A leucine on a surface loop was the most distinctive residue of this site, cradled by the heavy chain of an antibody Fv. It belonged to the target, a DNA-binding protein from Bacillales. Nothing here was measured: all structures and binding effects were computed predictions.

Target sequence: MKEIDKYMTPSEAAFYWGIPRETIKNKYSPSLMNEKQINDLKRMLQEGLVKYFLHPEGKRKEWIISRQAMYEWFGEPKGK

Starting Fv: VH: QITLKESGPTLVKPTQTLTLTCTFSGFSLDSTKSVTSWIRQPPGKALEWLASISNDDDKAYNPSLKSRLTVTKDTSKNQVVLTMTNMDPVDTATYYCARTDVHDNHYWGQGTLVTVSS VL: DIQMTQSPSSLSTSVGDRVTITCRASQDELAELAWYQQKPGKAPKLLIYDAVGLQSGVASRFSGSGSGTDFTFTISSLQPEDVATYFCQQLWVMKTTFGQGTKLEIK

Backbone model:
């Protein structure tokens, strides 16, 4: 597996796991989280399991999700 | 059409308990990841957050008012309910319910003015 | 916990002028920040979500920028109908905090 293939857009993650994009977005929408959930997200950001970029002139955060983050959140991809 | 509407008494006497209901129309309260909040605005003053409840029944309260507040929901009636005890004239305000969902939709009710006077 | 410092508290300027309003949050960059317009007797109207996102149906002269703790709201060319109070809202862990507002008037 190439190093870059360990990381995905939300659309890719949804496709490979067979999970609705909205369900994945719940894992990185801080305003809707409880304390435990936000602490888990902060840890994942610190550990490099997810990242986001907001261009200074950008319209929204652009997220990248590691395969490891998806395993931690949802387990193995469906059909494996 | 999706709407939120606040209902409850418009006049309350000091020390009484206020109960406000937010009724949702056009969608089910639990259909998406979301948070519903109660917010008030005294005449001519800034907005103040009171309490929030999620579709998963997680709750959060303004720490300065927490001892006086209870927020609950009734999915079968598509309602969120706020209870605020020991009302005082300084609690006179317009009370709003508002909702934010995972799609960044933000909804506000029209608000209801609650006057607290003896 | 989260505190919002909004400035200026009031602003009087002319039609066509550029308007800039700022909010500073006491907490980090994961929070969602929104900008609202409120006219007397009305519920707040969302203009900008997540710091930079323009709400559907909102005029393009309104914009938001910033991240982390420092946020800016801009009206590129003030119109007469823009007379209102403007404020920011920070949403974090089911909690929300509002800026005190900026009353915008036309000279």
């Amino acid at each position: 597996m190439k190093e870059i293939d360990k990381y995905m857009t939300p659309s890719e993650a949804a496709f490979y796991w067979g999970i609705p994009r909205e369900t994945i977005k719940n894992k990185y929408s801080p305003s809707l989280m409880n304390e435990k959930q936000i602490n888990d997200l902060k840890r994942m950001l610190q550990e490099g399991l997810v990242k986001y970029f907001l261009h200074p002139e950008g319209k929204r955060k652009e997220w990248i999700i590691s395969r490891q983050a998806m395993y931690e959140w949802f387990g193995e991809p469906k059909g494996k | 059409q999706i709407t939120l509407k606040e209902s409850g008494p418009t006049l309350v006497k000091p020390t009484q308990t206020l109960t406000l209901t937010c009724t949702f129309s056009g969608f089910s309260l639990d259909s998406t990841k979301s948070v519903t909040s109660w917010i008030r605005q005294p005449p001519g003053k800034a907005l103040e957050w009171l309490a929030s409840i999620s579709n998963d029944d997680d709750k959060a309260y303004n720490p300065s008012l927490k001892s006086r507040l209870t927020v609950t929901k009734d999915t079968s009636k598509n309602q969120v309910v706020l209870t605020m005890t020991n009302m005082d004239p300084v609690d006179t305000a317009t009370y709003y319910c508002a909702r934010t969902d995972v799609h960044d939709n933000h909804y506000w009710g029209q608000g209801t003015l609650v006057t607290v006077s003896s | 916990d989260i505190q919002m410092t909004q400035s200026p508290s009031s602003l009087s300027t002319s039609v066509g002028d550029r308007v800039t309003i700022t909010c500073r949050a006491s907490q980090d960059e994961l929070a969602e920040l929104a900008w609202y317009q409120q006219k007397p007797g009305k519920a707040p109207k969302l203009l900008i979500y997540d710091a930079v996102g323009l709400q559907s149906g909102v005029a393009s002269r309104f914009s938001g920028s910033g991240s982390g703790t420092d946020f800016t709201f801009t009206i590129s060319s003030l119109q007469p109908e823009d007379v209102a109070t403007y404020f920011c809202q920070q949403l974090w862990v089911m909690k929300t905090t509002f800026g005190q507002g900026t009353k915008l008037e036309i000279k």

Numbering ran sequentially along each chain, not by an antibody scheme. The leucine, target Leu32, lay against heavy-chain Lys33, Val35 and Val102, while the light chain covered neighboring target Pro30 and Ser31. Each trial was compared with the parent sequence, meaning the best design up to that point.

In trial 1, light-chain Tyr49 to Phe basically left predicted binding where it was. This framework tyrosine had only grazed target Arg60. Phenylalanine packed against it, but light-chain Trp92 lost its contact with target Ile38, and the parent sequence stayed.

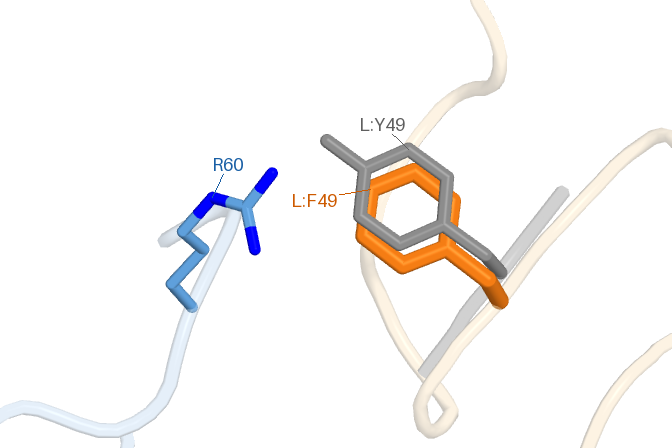
Light-chain Tyr49 to Phe beside target Arg60, with the old side chain gray, the new one orange and the target blue. Throughout, dashed lines are the polar contacts of just the one model drawn; only those that persist from model to model count as bonds in the text.

In trial 2, the predicted effect of heavy-chain Lys33 to Met with light-chain Lys95 to Tyr was unfavorable. The CDR-H1 lysine had rested on target Asn26 and Leu32, and the CDR-L3 lysine had formed a salt bridge with target Glu35. The variant could not be placed reliably. Losing the charge pair may have mattered, but neither mutation was tested alone.

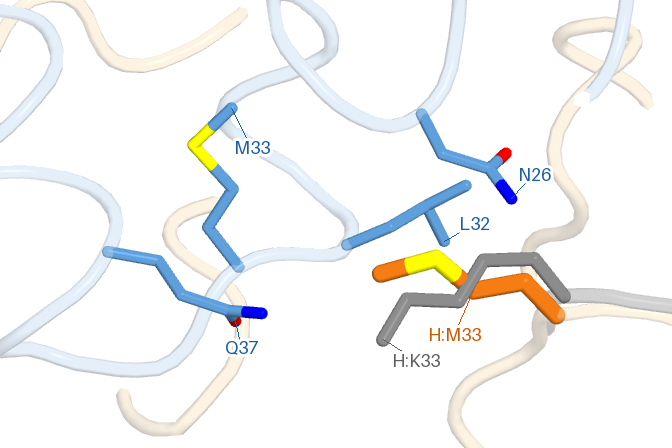
Heavy-chain Lys33 to Met, with target Asn26, Leu32, Met33 and Gln37.

In trial 3, computed affinity following light-chain Tyr49 to Thr turned out about the same. Threonine replaced a glancing contact with a hydrogen bond to target Arg60. The heavy chain gained some packing, while its Asp104 lost a salt bridge to target Lys25. The mutation was not kept.

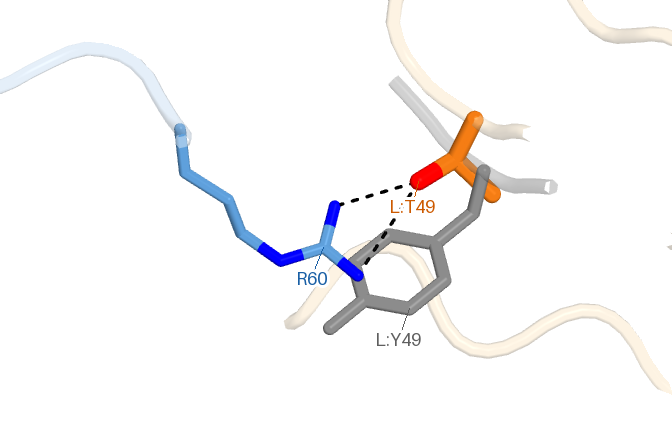
Light-chain Tyr49 to Thr, with target Arg60.

With heavy-chain Val35 to Tyr and light-chain Gly53 to Ala in trial 4, the binder's modelled hold loosened. The CDR-H1 valine had packed against target Leu32, and the CDR-L2 glycine had skimmed target Lys59. Tyrosine may have crowded the leucine, but no dependable structure emerged, and the two effects could not be separated.

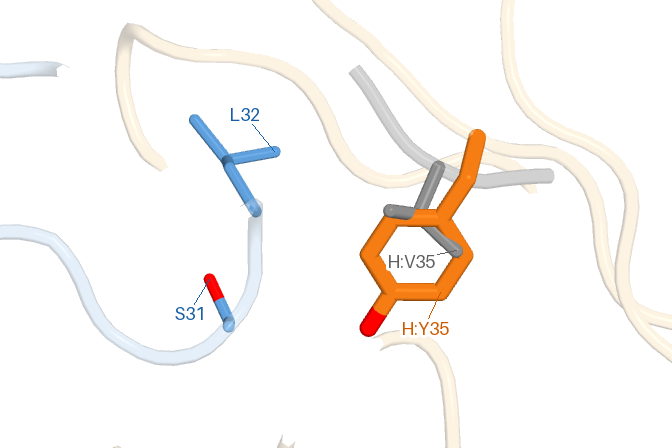
Heavy-chain Val35 to Tyr, with target Ser31 and Leu32.

In trial 5, light-chain Glu32 to Thr pushed predicted binding essentially nowhere. This CDR-L1 position gave up its hydrogen bond to target Ser31. New light-chain packing against target Arg60 perhaps helped offset that loss, and the parent sequence stood.

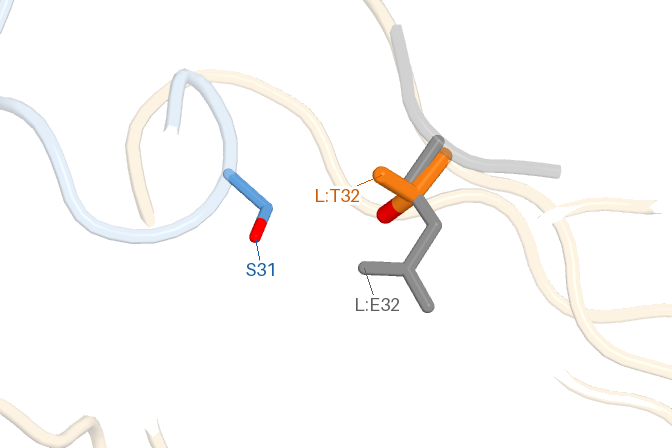
Light-chain Glu32 to Thr, with target Ser31.

In trial 6, light-chain Leu91 to Phe had an unfavorable effect on computed binding. The CDR-L3 leucine had sat against target Ser31. A rigid ring may have been too large there, though the variant gave no trustworthy complex to inspect.

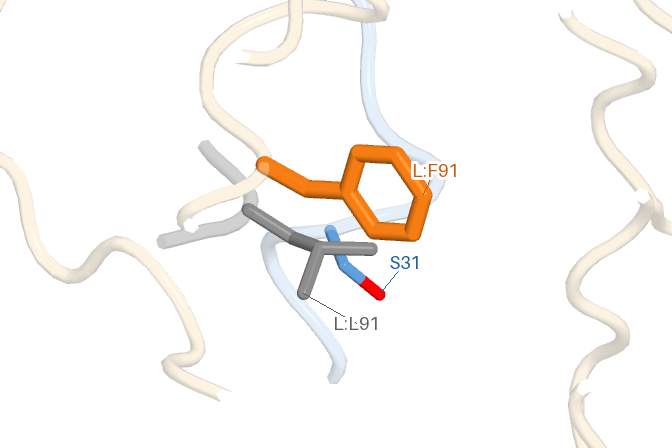
Light-chain Leu91 to Phe, with target Ser31.

In trial 7, predicted affinity after light-chain Leu30 to Asp came out lower. This CDR-L1 leucine had nestled among target Pro30, Lys42, Leu45 and Tyr52, a largely nonpolar patch if one includes the lysine's hydrocarbon stem. The variant's placement was uncertain, but burying a carboxylate there would probably cost hydration and return little packing.

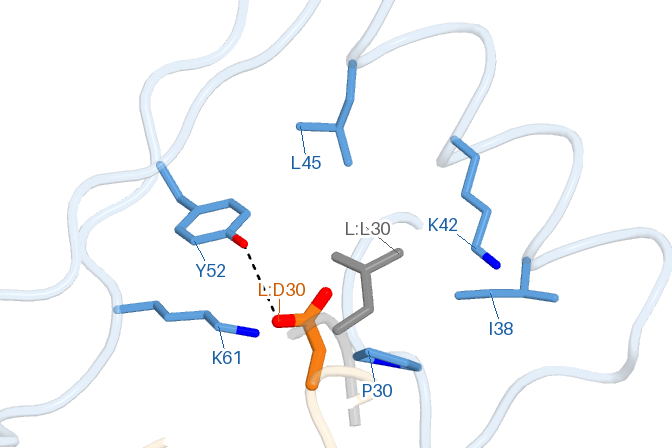
Light-chain Leu30 to Asp, with target Pro30, Ile38, Lys42, Leu45, Tyr52 and Lys61.

With heavy-chain Asp58 to His in trial 8, the predicted grip weakened. The CDR-H2 aspartate had hydrogen-bonded to target Asn34. No reliable arrangement was found for histidine, leaving either a lost bond or added bulk as a plausible cause.

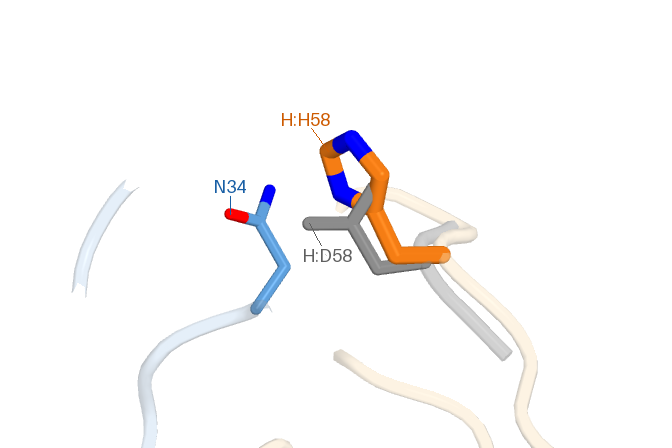
Heavy-chain Asp58 to His, with target Asn34.

In trial 9, heavy-chain Asp58 to Ser with light-chain Glu29 to Asn hardly moved predicted binding, and neither was kept. Serine only brushed target Asn34, while the CDR-L1 asparagine lost the glutamate's faint contacts with target Tyr52 and Lys61. The bond to target Asn34 thus looked dispensable, pointing to bulk as histidine's problem, although new light-chain bonds to target Lys61 may have compensated here.

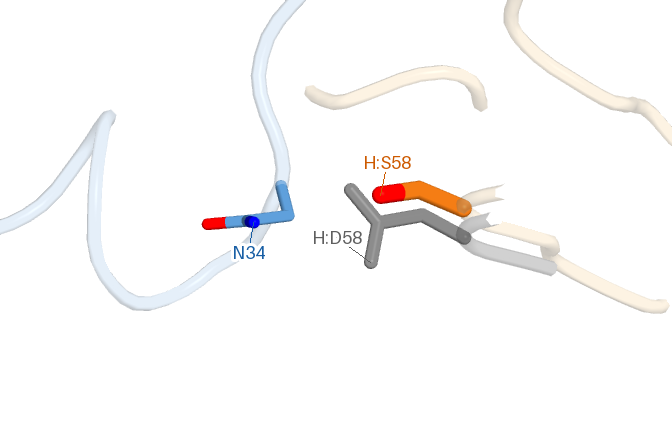
Heavy-chain Asp58 to Ser, with target Asn34.

In trial 10, the computed effect of light-chain Leu91 to Asn was unfavorable, and the complex could not be modelled with confidence. Asparagine is near leucine in size but polar. Together with the phenylalanine result, this suggested that the space beside target Ser31 suited a medium-sized nonpolar side chain.

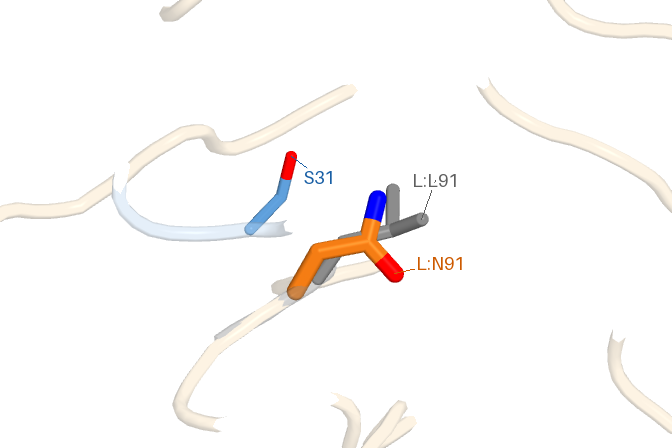
Light-chain Leu91 to Asn, with target Ser31.

In trial 11, expected affinity following light-chain Leu30 to Tyr turned out lower. Tyrosine offered ample surface for the patch around target Leu45 and Tyr52, yet gave no convincing complex. Shape therefore seemed to matter as well as charge.

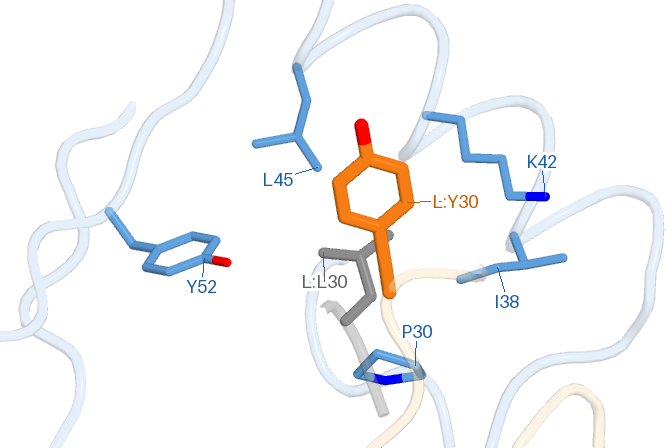
Light-chain Leu30 to Tyr, with target Pro30, Ile38, Lys42, Leu45 and Tyr52.

With light-chain Leu30 to His in trial 12, the modelled hold slackened. This smaller, polar ring also left the binding geometry unresolved. Leucine's branched hydrocarbon apparently fitted the patch better than a carboxylate or either ring, and it remained in the parent sequence.

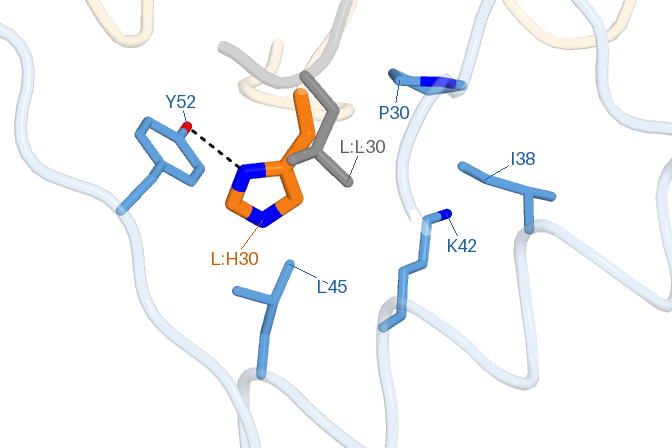
Light-chain Leu30 to His, with target Pro30, Ile38, Lys42, Leu45 and Tyr52.

In trial 13, light-chain Gly53 to Thr with light-chain Val93 to Gly pushed predicted binding upward. Threonine hydrogen-bonded to the backbone of target Lys59, a residue that glycine had scarcely reached. In CDR-L3, the new glycine gave up valine's packing against target Asn34, Glu35 and Ile38, kept the backbone hydrogen bond to target Pro30 and added one to target Met33. Removing the side chain may have let the backbones settle together differently, as light-chain Met94 also lost its bond to target Ser31. Neither mutation could be credited alone, and both entered the parent sequence.

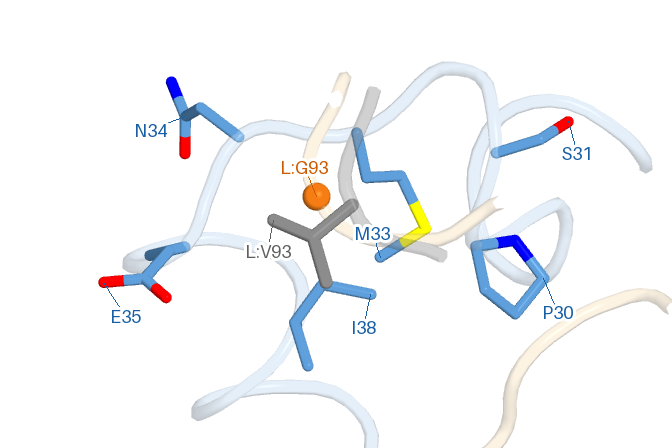
Light-chain Val93 to Gly, with target Pro30, Ser31, Met33, Asn34, Glu35 and Ile38.

In trial 14, light-chain Trp92 to Phe had a favorable effect on predicted binding. In the new parent sequence, this CDR-L3 tryptophan only grazed target Pro30 and Ser31. Phenylalanine packed against target Pro30 and Ile38, and light-chain Leu30 regained contact with target Pro30 and Tyr52. The smaller ring probably seated more easily, and it was carried forward.

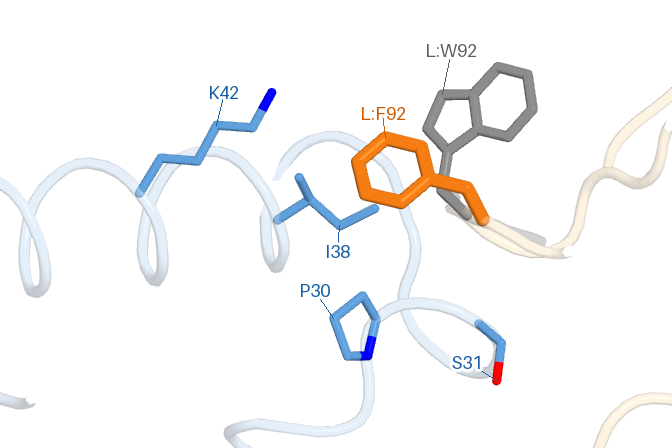
Light-chain Trp92 to Phe, with target Pro30, Ser31, Ile38 and Lys42.

In trial 15, computed affinity after heavy-chain Asp104 to Glu was about unchanged. The CDR-H3 aspartate had formed salt bridges with target Lys25 and Arg60, whereas the longer glutamate found no lasting partner. The contacts did not explain why this cost so little. Aspartate stayed.

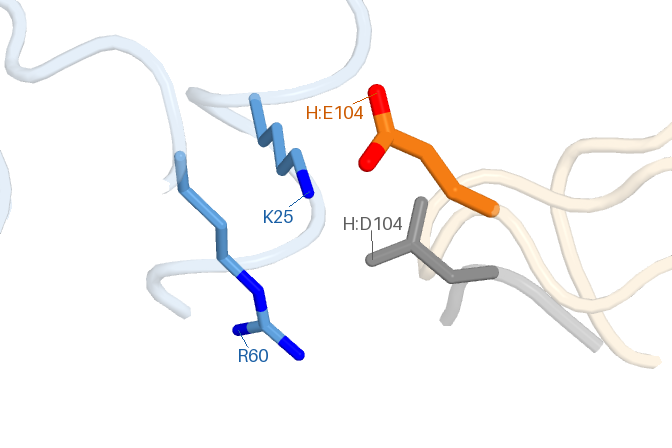
Heavy-chain Asp104 to Glu, with target Lys25 and Arg60.

With light-chain Glu29 to Ile in trial 16, the predicted hold tightened. Glutamate had packed against target Tyr52 and hydrogen-bonded to it, yet isoleucine made no consistent target contact. The benefit may have been indirect, through the shape of CDR-L1: light-chain Leu30 traded packing against target Pro30 and Lys42 for a backbone hydrogen bond to target Lys61, and light-chain Glu32 came to rest on target Pro30. Isoleucine joined the parent sequence.

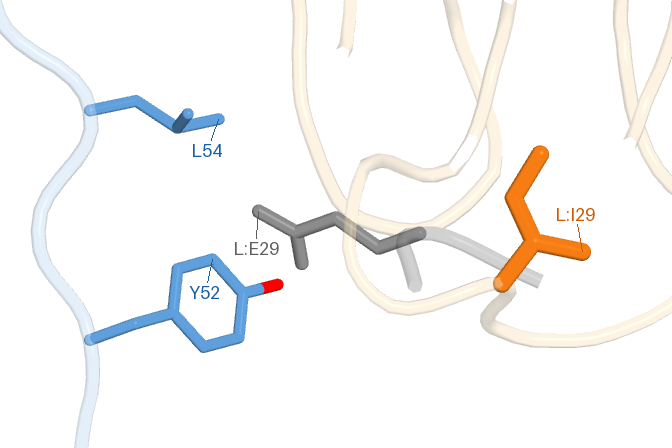
Light-chain Glu29 to Ile, with target Tyr52 and Leu54.

In trial 17, heavy-chain Thr32 to Val basically did not shift predicted binding. The CDR-H1 threonine had hardly reached target Glu22, and the similarly sized valine kept no stable contact, so there was probably little to lose. The parent sequence was retained.

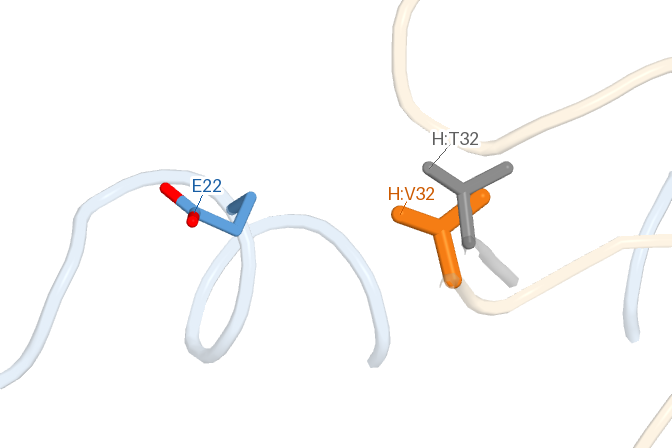
Heavy-chain Thr32 to Val, with target Glu22.

The best design overall came from trial 16 and was predicted to bind far better than the start. It carried light-chain Glu29 to Ile, Gly53 to Thr, Trp92 to Phe and Val93 to Gly.

Final Fv: VH: QITLKESGPTLVKPTQTLTLTCTFSGFSLDSTKSVTSWIRQPPGKALEWLASISNDDDKAYNPSLKSRLTVTKDTSKNQVVLTMTNMDPVDTATYYCARTDVHDNHYWGQGTLVTVSS VL: DIQMTQSPSSLSTSVGDRVTITCRASQDILAELAWYQQKPGKAPKLLIYDAVTLQSGVASRFSGSGSGTDFTFTISSLQPEDVATYFCQQLFGMKTTFGQGTKLEIK

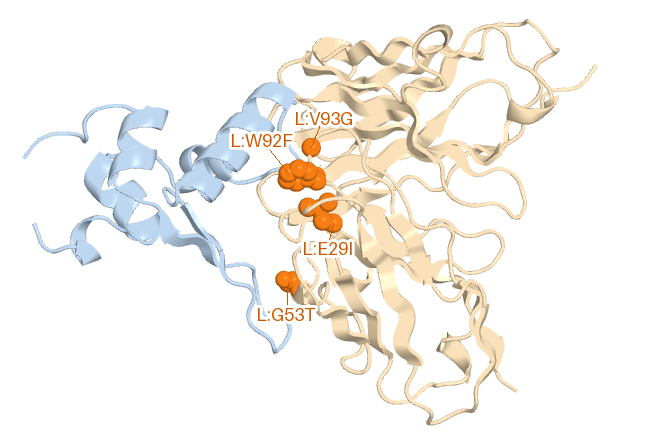
The whole final complex, with the target pale blue, the binder pale orange and side chains that differ from the start as orange spheres.

For this target, the predictions favored closely fitted nonpolar side chains: light-chain Leu30 against target Leu45 and Tyr52, light-chain Leu91 beside target Ser31, and light-chain Phe92 against target Pro30 and Ile38. They also favored light-chain Gly93 and Thr53 as a pair, each hydrogen-bonded to target backbone, and isoleucine over glutamate at light-chain position 29. Heavy-chain Lys33, Val35 and Val102 enclosed target Leu32. Acidic residues on both chains met the target's Lys25, Arg60 and Lys61, although individual salt bridges appeared expendable.

The predictions argued against aspartate or aromatic rings at light-chain position 30, a larger or polar side chain at light-chain position 91, and histidine at heavy-chain position 58. Less certainly, because the mutations came in pairs, they disfavored methionine at heavy-chain position 33 and tyrosine at heavy-chain position 35 or light-chain position 95.